# A nanobody against a HIT family protein

Our target was a HIT family protein from Bacteria candidate phyla.

Target sequence: MASIFSRIIAGEIPSYKIYEDELVYAFLDIHPLTPGHTLLIPKIEEPYFANLPQNYASALMLTAQKLAQALDRATGCKRTQLMIAGRDVPHTHLHLIPSNSMHDLRKEETLNLTPEEMKEIQSQILSFL

Starting nanobody, numbered sequentially along the chain: QVQLVETGGGLVQAGGSLRLSCVASGGTSSIINMGWFRQAPGKERDFVAGIRWNDDNAYYQDSVKGRFTISRDNAKNTVYLQMNSLKPEDTAVYYCKASLRTGRKGVILKSVWGRGTLVTVSS

Every structure was computed, as was every judgment of whether binding rose, fell or held steady; nothing was measured.

## V107I

The V107I mutant was predicted to bind less avidly than the baseline, our starting nanobody. In the binder's CDR3, Val107 had rested against the target's Leu111 and Leu113. Isoleucine added only a methylene, yet no reliable pose emerged, so perhaps the extra bulk fitted poorly.

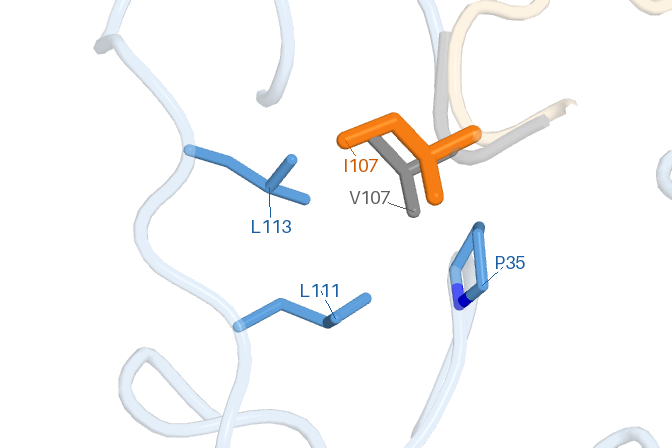
V107I near target Pro35, Leu111 and Leu113, with the old side chain gray, the new one orange and target residues blue. Dashes in these pictures mark polar contacts in a single prediction; the discussion ignores those that don't recur across predictions.

## K110W

K110W on the target: probable impairment. Lys110 of CDR3 had hydrogen-bonded through its backbone to target Gln124. Tryptophan could in principle keep that bond, but the model could not place this mutant convincingly; the large ring may have disturbed the loop.

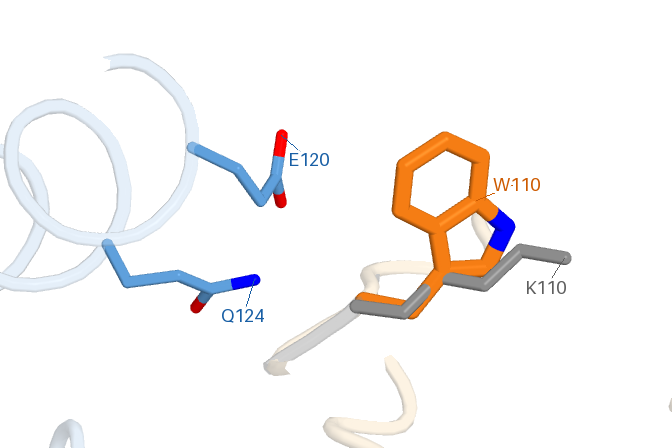
K110W with target Glu120 and Gln124.

## S99E

The predicted outcome of S99E for engagement of the target was a large loss. Ser99, also in CDR3, had merely grazed target Gln124. With no dependable pose, we could only infer that a longer, charged side chain lacked room.

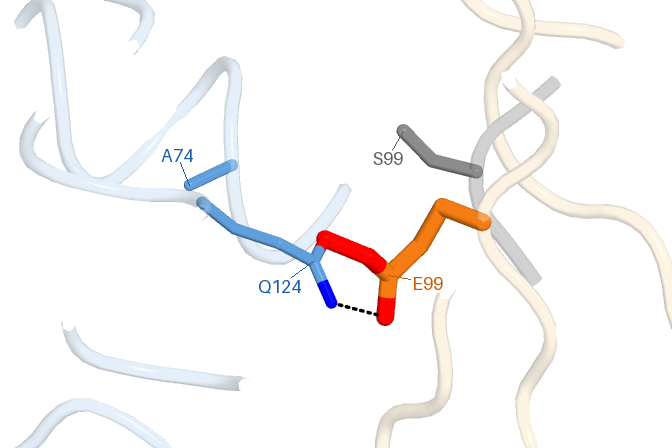
S99E with target Ala74 and Gln124.

## I32H, N33D and S111H

This triple mutant was expected to bind far less avidly than the baseline. In CDR1, Ile32 had lain against target Thr75 and Gly76, and Asn33 had hydrogen-bonded to the Arg73 backbone. In CDR3, Ser111 had bonded to target Glu120 and Gln124. The pose became uncertain, and we could not apportion blame.

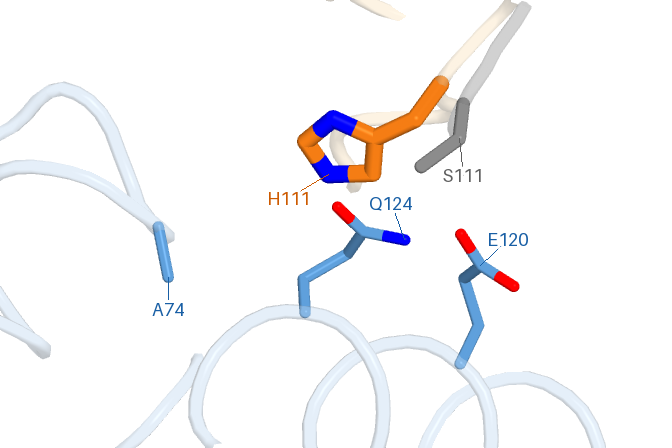
S111H with target Ala74, Glu120 and Gln124.

## K97L and S111I

K97L with S111I on the target: probable severe impairment. The binder's Lys97 had only skimmed target Gln124, Ser127 and Phe128. Isoleucine at 111 removed a hydrogen-bonding hydroxyl, a plausible cost, but the mutant gave no trustworthy pose and either substitution could have been responsible.

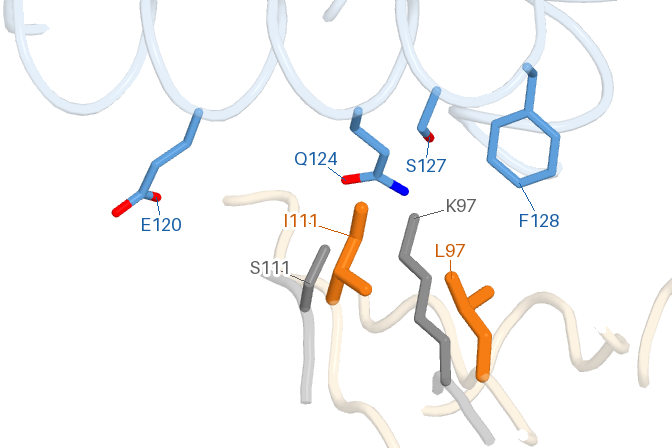
S111I and K97L with target Glu120, Gln124, Ser127 and Phe128.

## I32V and L109Y

The computed outcome of I32V with L109Y was a steep loss of engagement. Both binder residues had touched target Thr75, and Leu109 of CDR3 also met Ile121. No clear pose survived. Tyrosine may have crowded that helical surface, although the shortening at 32 could also have mattered.

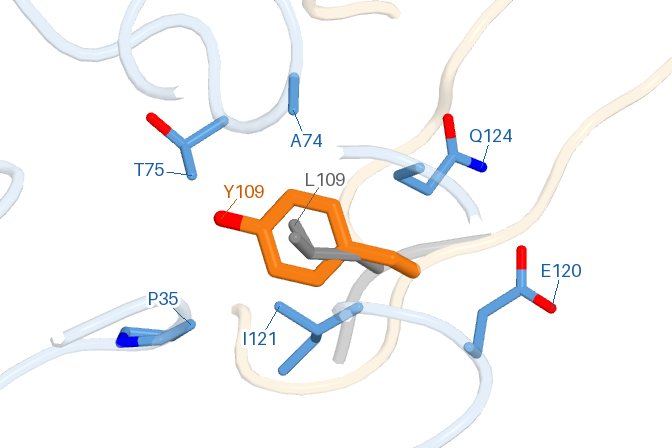
L109Y with target Ala74, Thr75, Ile121 and Gln124.

## N33S, V107T and I108L

This mutant was predicted to bind less avidly than the baseline. Serine shortened the binder's reach toward the Arg73 backbone, threonine put a hydroxyl beside the target's leucines, and leucine reshaped a CDR3 residue that had only brushed Glu117. Lacking a firm pose, we could not separate their effects.

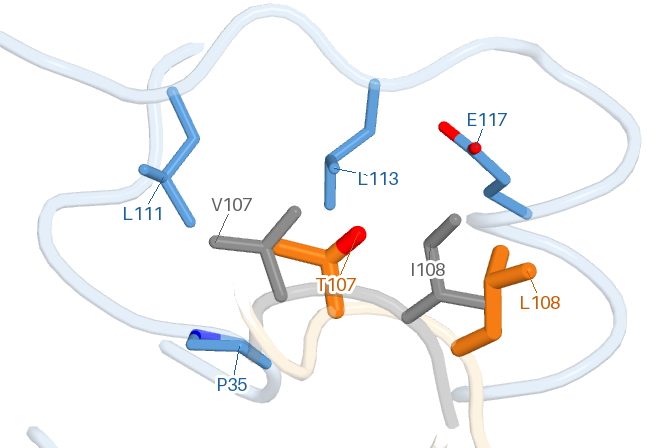
V107T and I108L with target Leu111, Leu113 and Glu117.

## R52E and K110T

R52E with K110T on the target: probable heavy impairment. Arg52 of CDR2 had hydrogen-bonded to the backbone of target Cys77, and glutamate could not serve as a donor there. That offered one explanation for the unresolved pose, though threonine might also have upset the backbone bond from 110 to target Gln124.

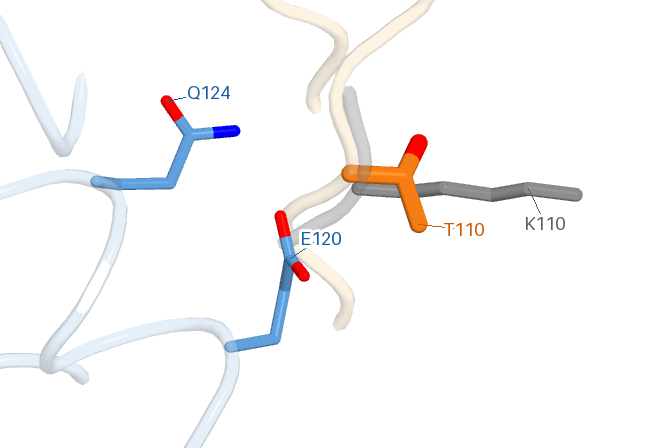
K110T with target Glu120 and Gln124.

## N33D

The predicted outcome of N33D alone was a large loss, with no credible pose. Aspartate kept asparagine's shape but traded its amide for a negative charge, suggesting that the target's Arg73 backbone needed a hydrogen-bond donor. This substitution could by itself have accounted for the earlier I32H, N33D and S111H result.

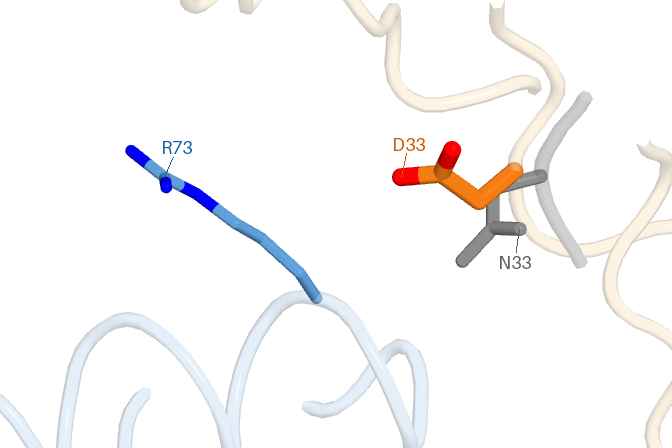
N33D with target Arg73.

## K97Y and R101Y

This double mutant was expected to bind more avidly than the baseline, and it replaced the starting design. In CDR3, Tyr97 settled against target Phe128, which lysine had hardly reached. Tyr101 kept arginine's contact with target Pro35 and its bond to the Thr75 backbone.

Elsewhere, binder Arg52 gained contact with Gly76 and Leu109 with Gln124, while Val107 left Leu113 and Lys110 lost its bond to Gln124. Aromatic rings plausibly suited the target's phenylalanine and proline, but neither substitution could claim sole credit.

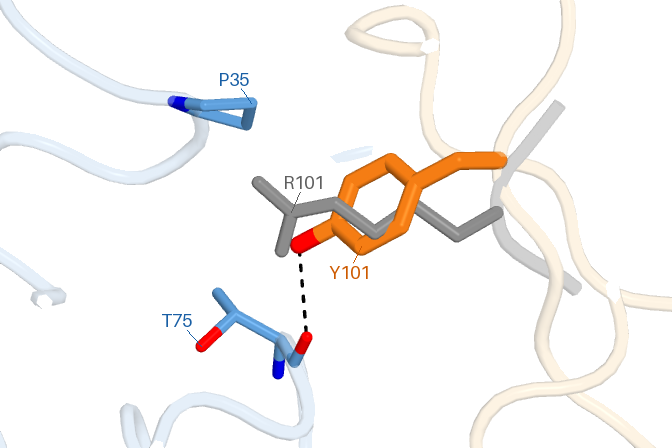
R101Y with target Pro35 and Thr75.

## N54S

N54S on the target: probable improvement. We carried it forward alongside both tyrosines. Neither asparagine nor serine held a lasting target contact at this CDR2 position, so the contacts left the gain unexplained.

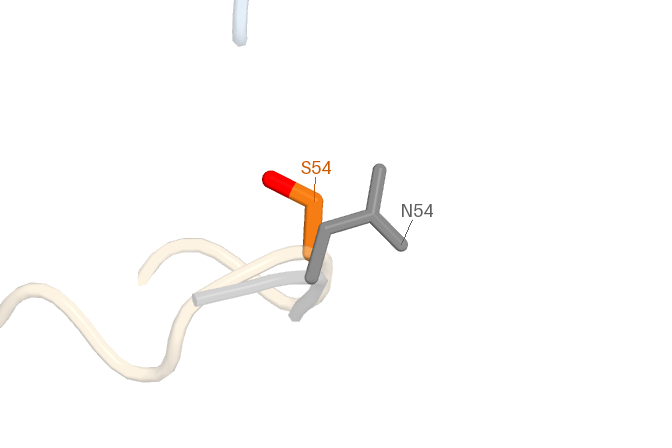
N54S, with no target residue close enough to draw.

## I32L, R52K and I108W

The computed outcome of these substitutions was a large loss of engagement. In the baseline, binder Ile32 touched Thr75, Arg52 met Gly76 and bonded to the Cys77 backbone, and Ile108 now leaned on Glu117. Lysine kept the charge but shortened the reach, and tryptophan added bulk. No reliable pose remained to single out a cause.

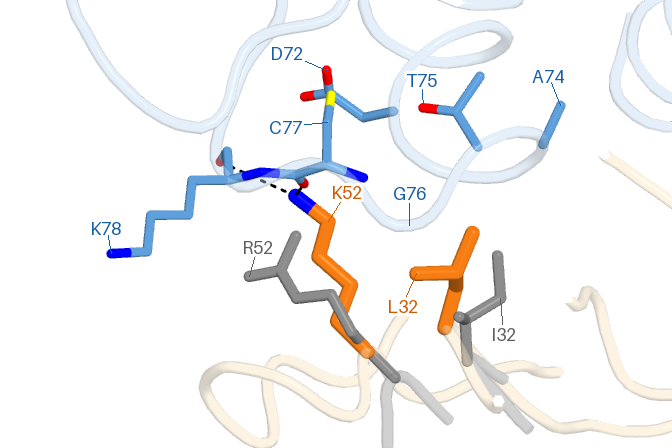
R52K and I32L with target Asp72, Thr75, Gly76 and Cys77.

## Y101R and S111G

This mutant was predicted to bind less avidly than the baseline. The restored Arg101 kept the bond to the target's Thr75 backbone but lost Pro35. Gly111 retained a backbone bond to target Glu120 while giving up serine's side-chain bonds to Glu120 and Gln124. Binder Leu109 also shifted from Gln124 to Thr75. Losing either the ring or the hydroxyl might have explained the decline.

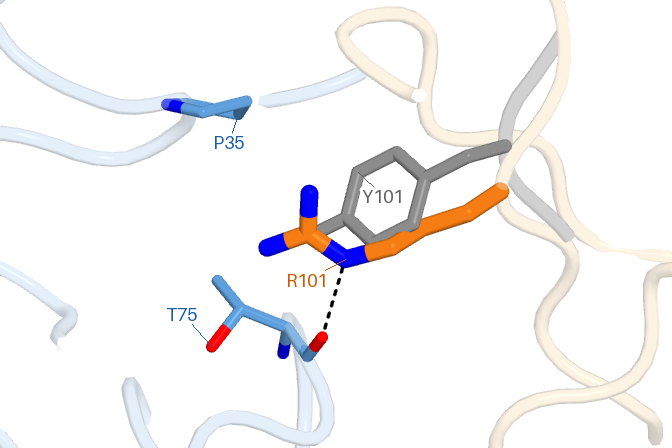
Y101R with target Pro35 and Thr75.

## I32L

I32L on the target: probable severe impairment. Simply moving the branch point of the side chain that met target Thr75 left no convincing pose. We inferred that this spot was sensitive to shape, and that leucine alone could have explained the result with R52K and I108W.

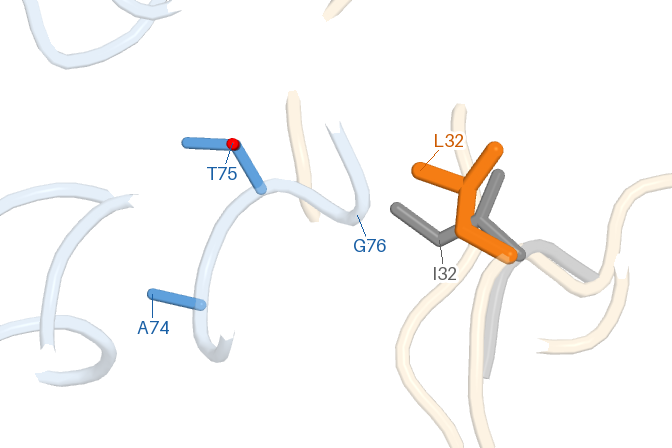
I32L with target Ala74, Thr75 and Gly76.

## I32S, V107D and I108R

The predicted outcome of this triple substitution was an improvement, and it became the baseline. Ser32 hydrogen-bonded to the target's Thr75 backbone and touched Gly76. Asp107 kept valine's contact with Leu111. Arg108 turned simple packing on Glu117 into a salt bridge, bonded to the Asn112 backbone and lay against Leu113.

Binder Asn33 also gained contact with Gly76, Ser99 bonded to the Ala74 backbone, and Tyr101 moved its bond from the backbone of Thr75 to the side chain. Tyr97 lost Phe128, and Leu109 lost Gln124. The new polar contacts probably outweighed those losses, though no substitution was tested alone.

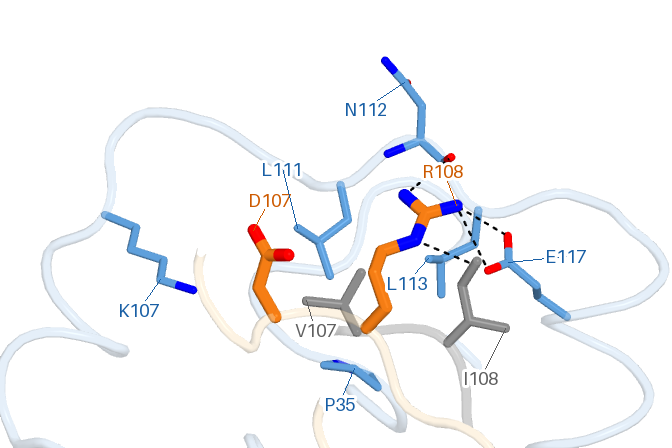
I108R and V107D with target Lys107, Leu111, Asn112, Leu113 and Glu117.

## The resulting design

That mutant was our best overall, carrying I32S, N54S, K97Y, R101Y, V107D and I108R. It was predicted to bind far better than the start, with moderate confidence in the modelled interface.

Final sequence: QVQLVETGGGLVQAGGSLRLSCVASGGTSSISNMGWFRQAPGKERDFVAGIRWSDDNAYYQDSVKGRFTISRDNAKNTVYLQMNSLKPEDTAVYYCYASLYTGRKGDRLKSVWGRGTLVTVSS

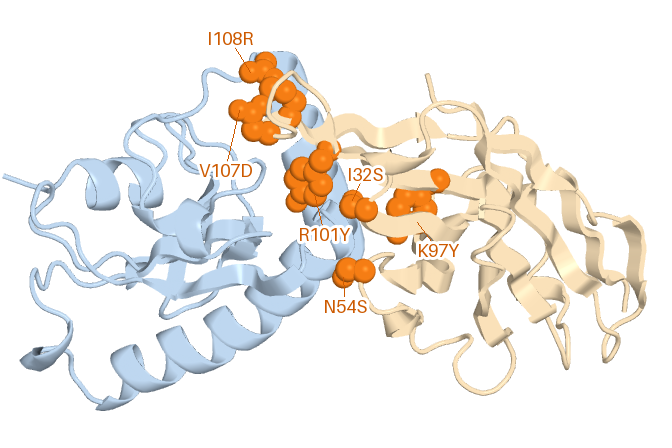
The final complex, with the target pale blue, the binder pale orange and side chains that differ from the start as orange spheres.

## What this target wanted

The predictions favored hydrogen-bond donors facing the target's backbone from Arg73 to Cys77. The binder supplied Ser32, Asn33, Ser99 and Arg52, which in the final model also formed a salt bridge with Asp72. Ser54 was favored too, and ended up against target Lys78.

Around those bonds, the models favored aromatic and hydrophobic packing: binder Tyr101 and Leu109 on Pro35 and Thr75, Tyr59 on Arg73, and framework Phe37 and Phe47 on Phe128. Toward target Glu117 they favored a long, positive side chain, Arg108, with Asp107 beside it on Leu111, although that pair was only tested together with Ser32.

The clearest things to avoid were leucine at binder position 32 and acidic residues at 33 or 99, followed by isoleucine at 107 and tryptophan at 110. Replacing Arg52, Leu109 or Ser111 was also disfavored, but always alongside other substitutions, so those warnings were less certain.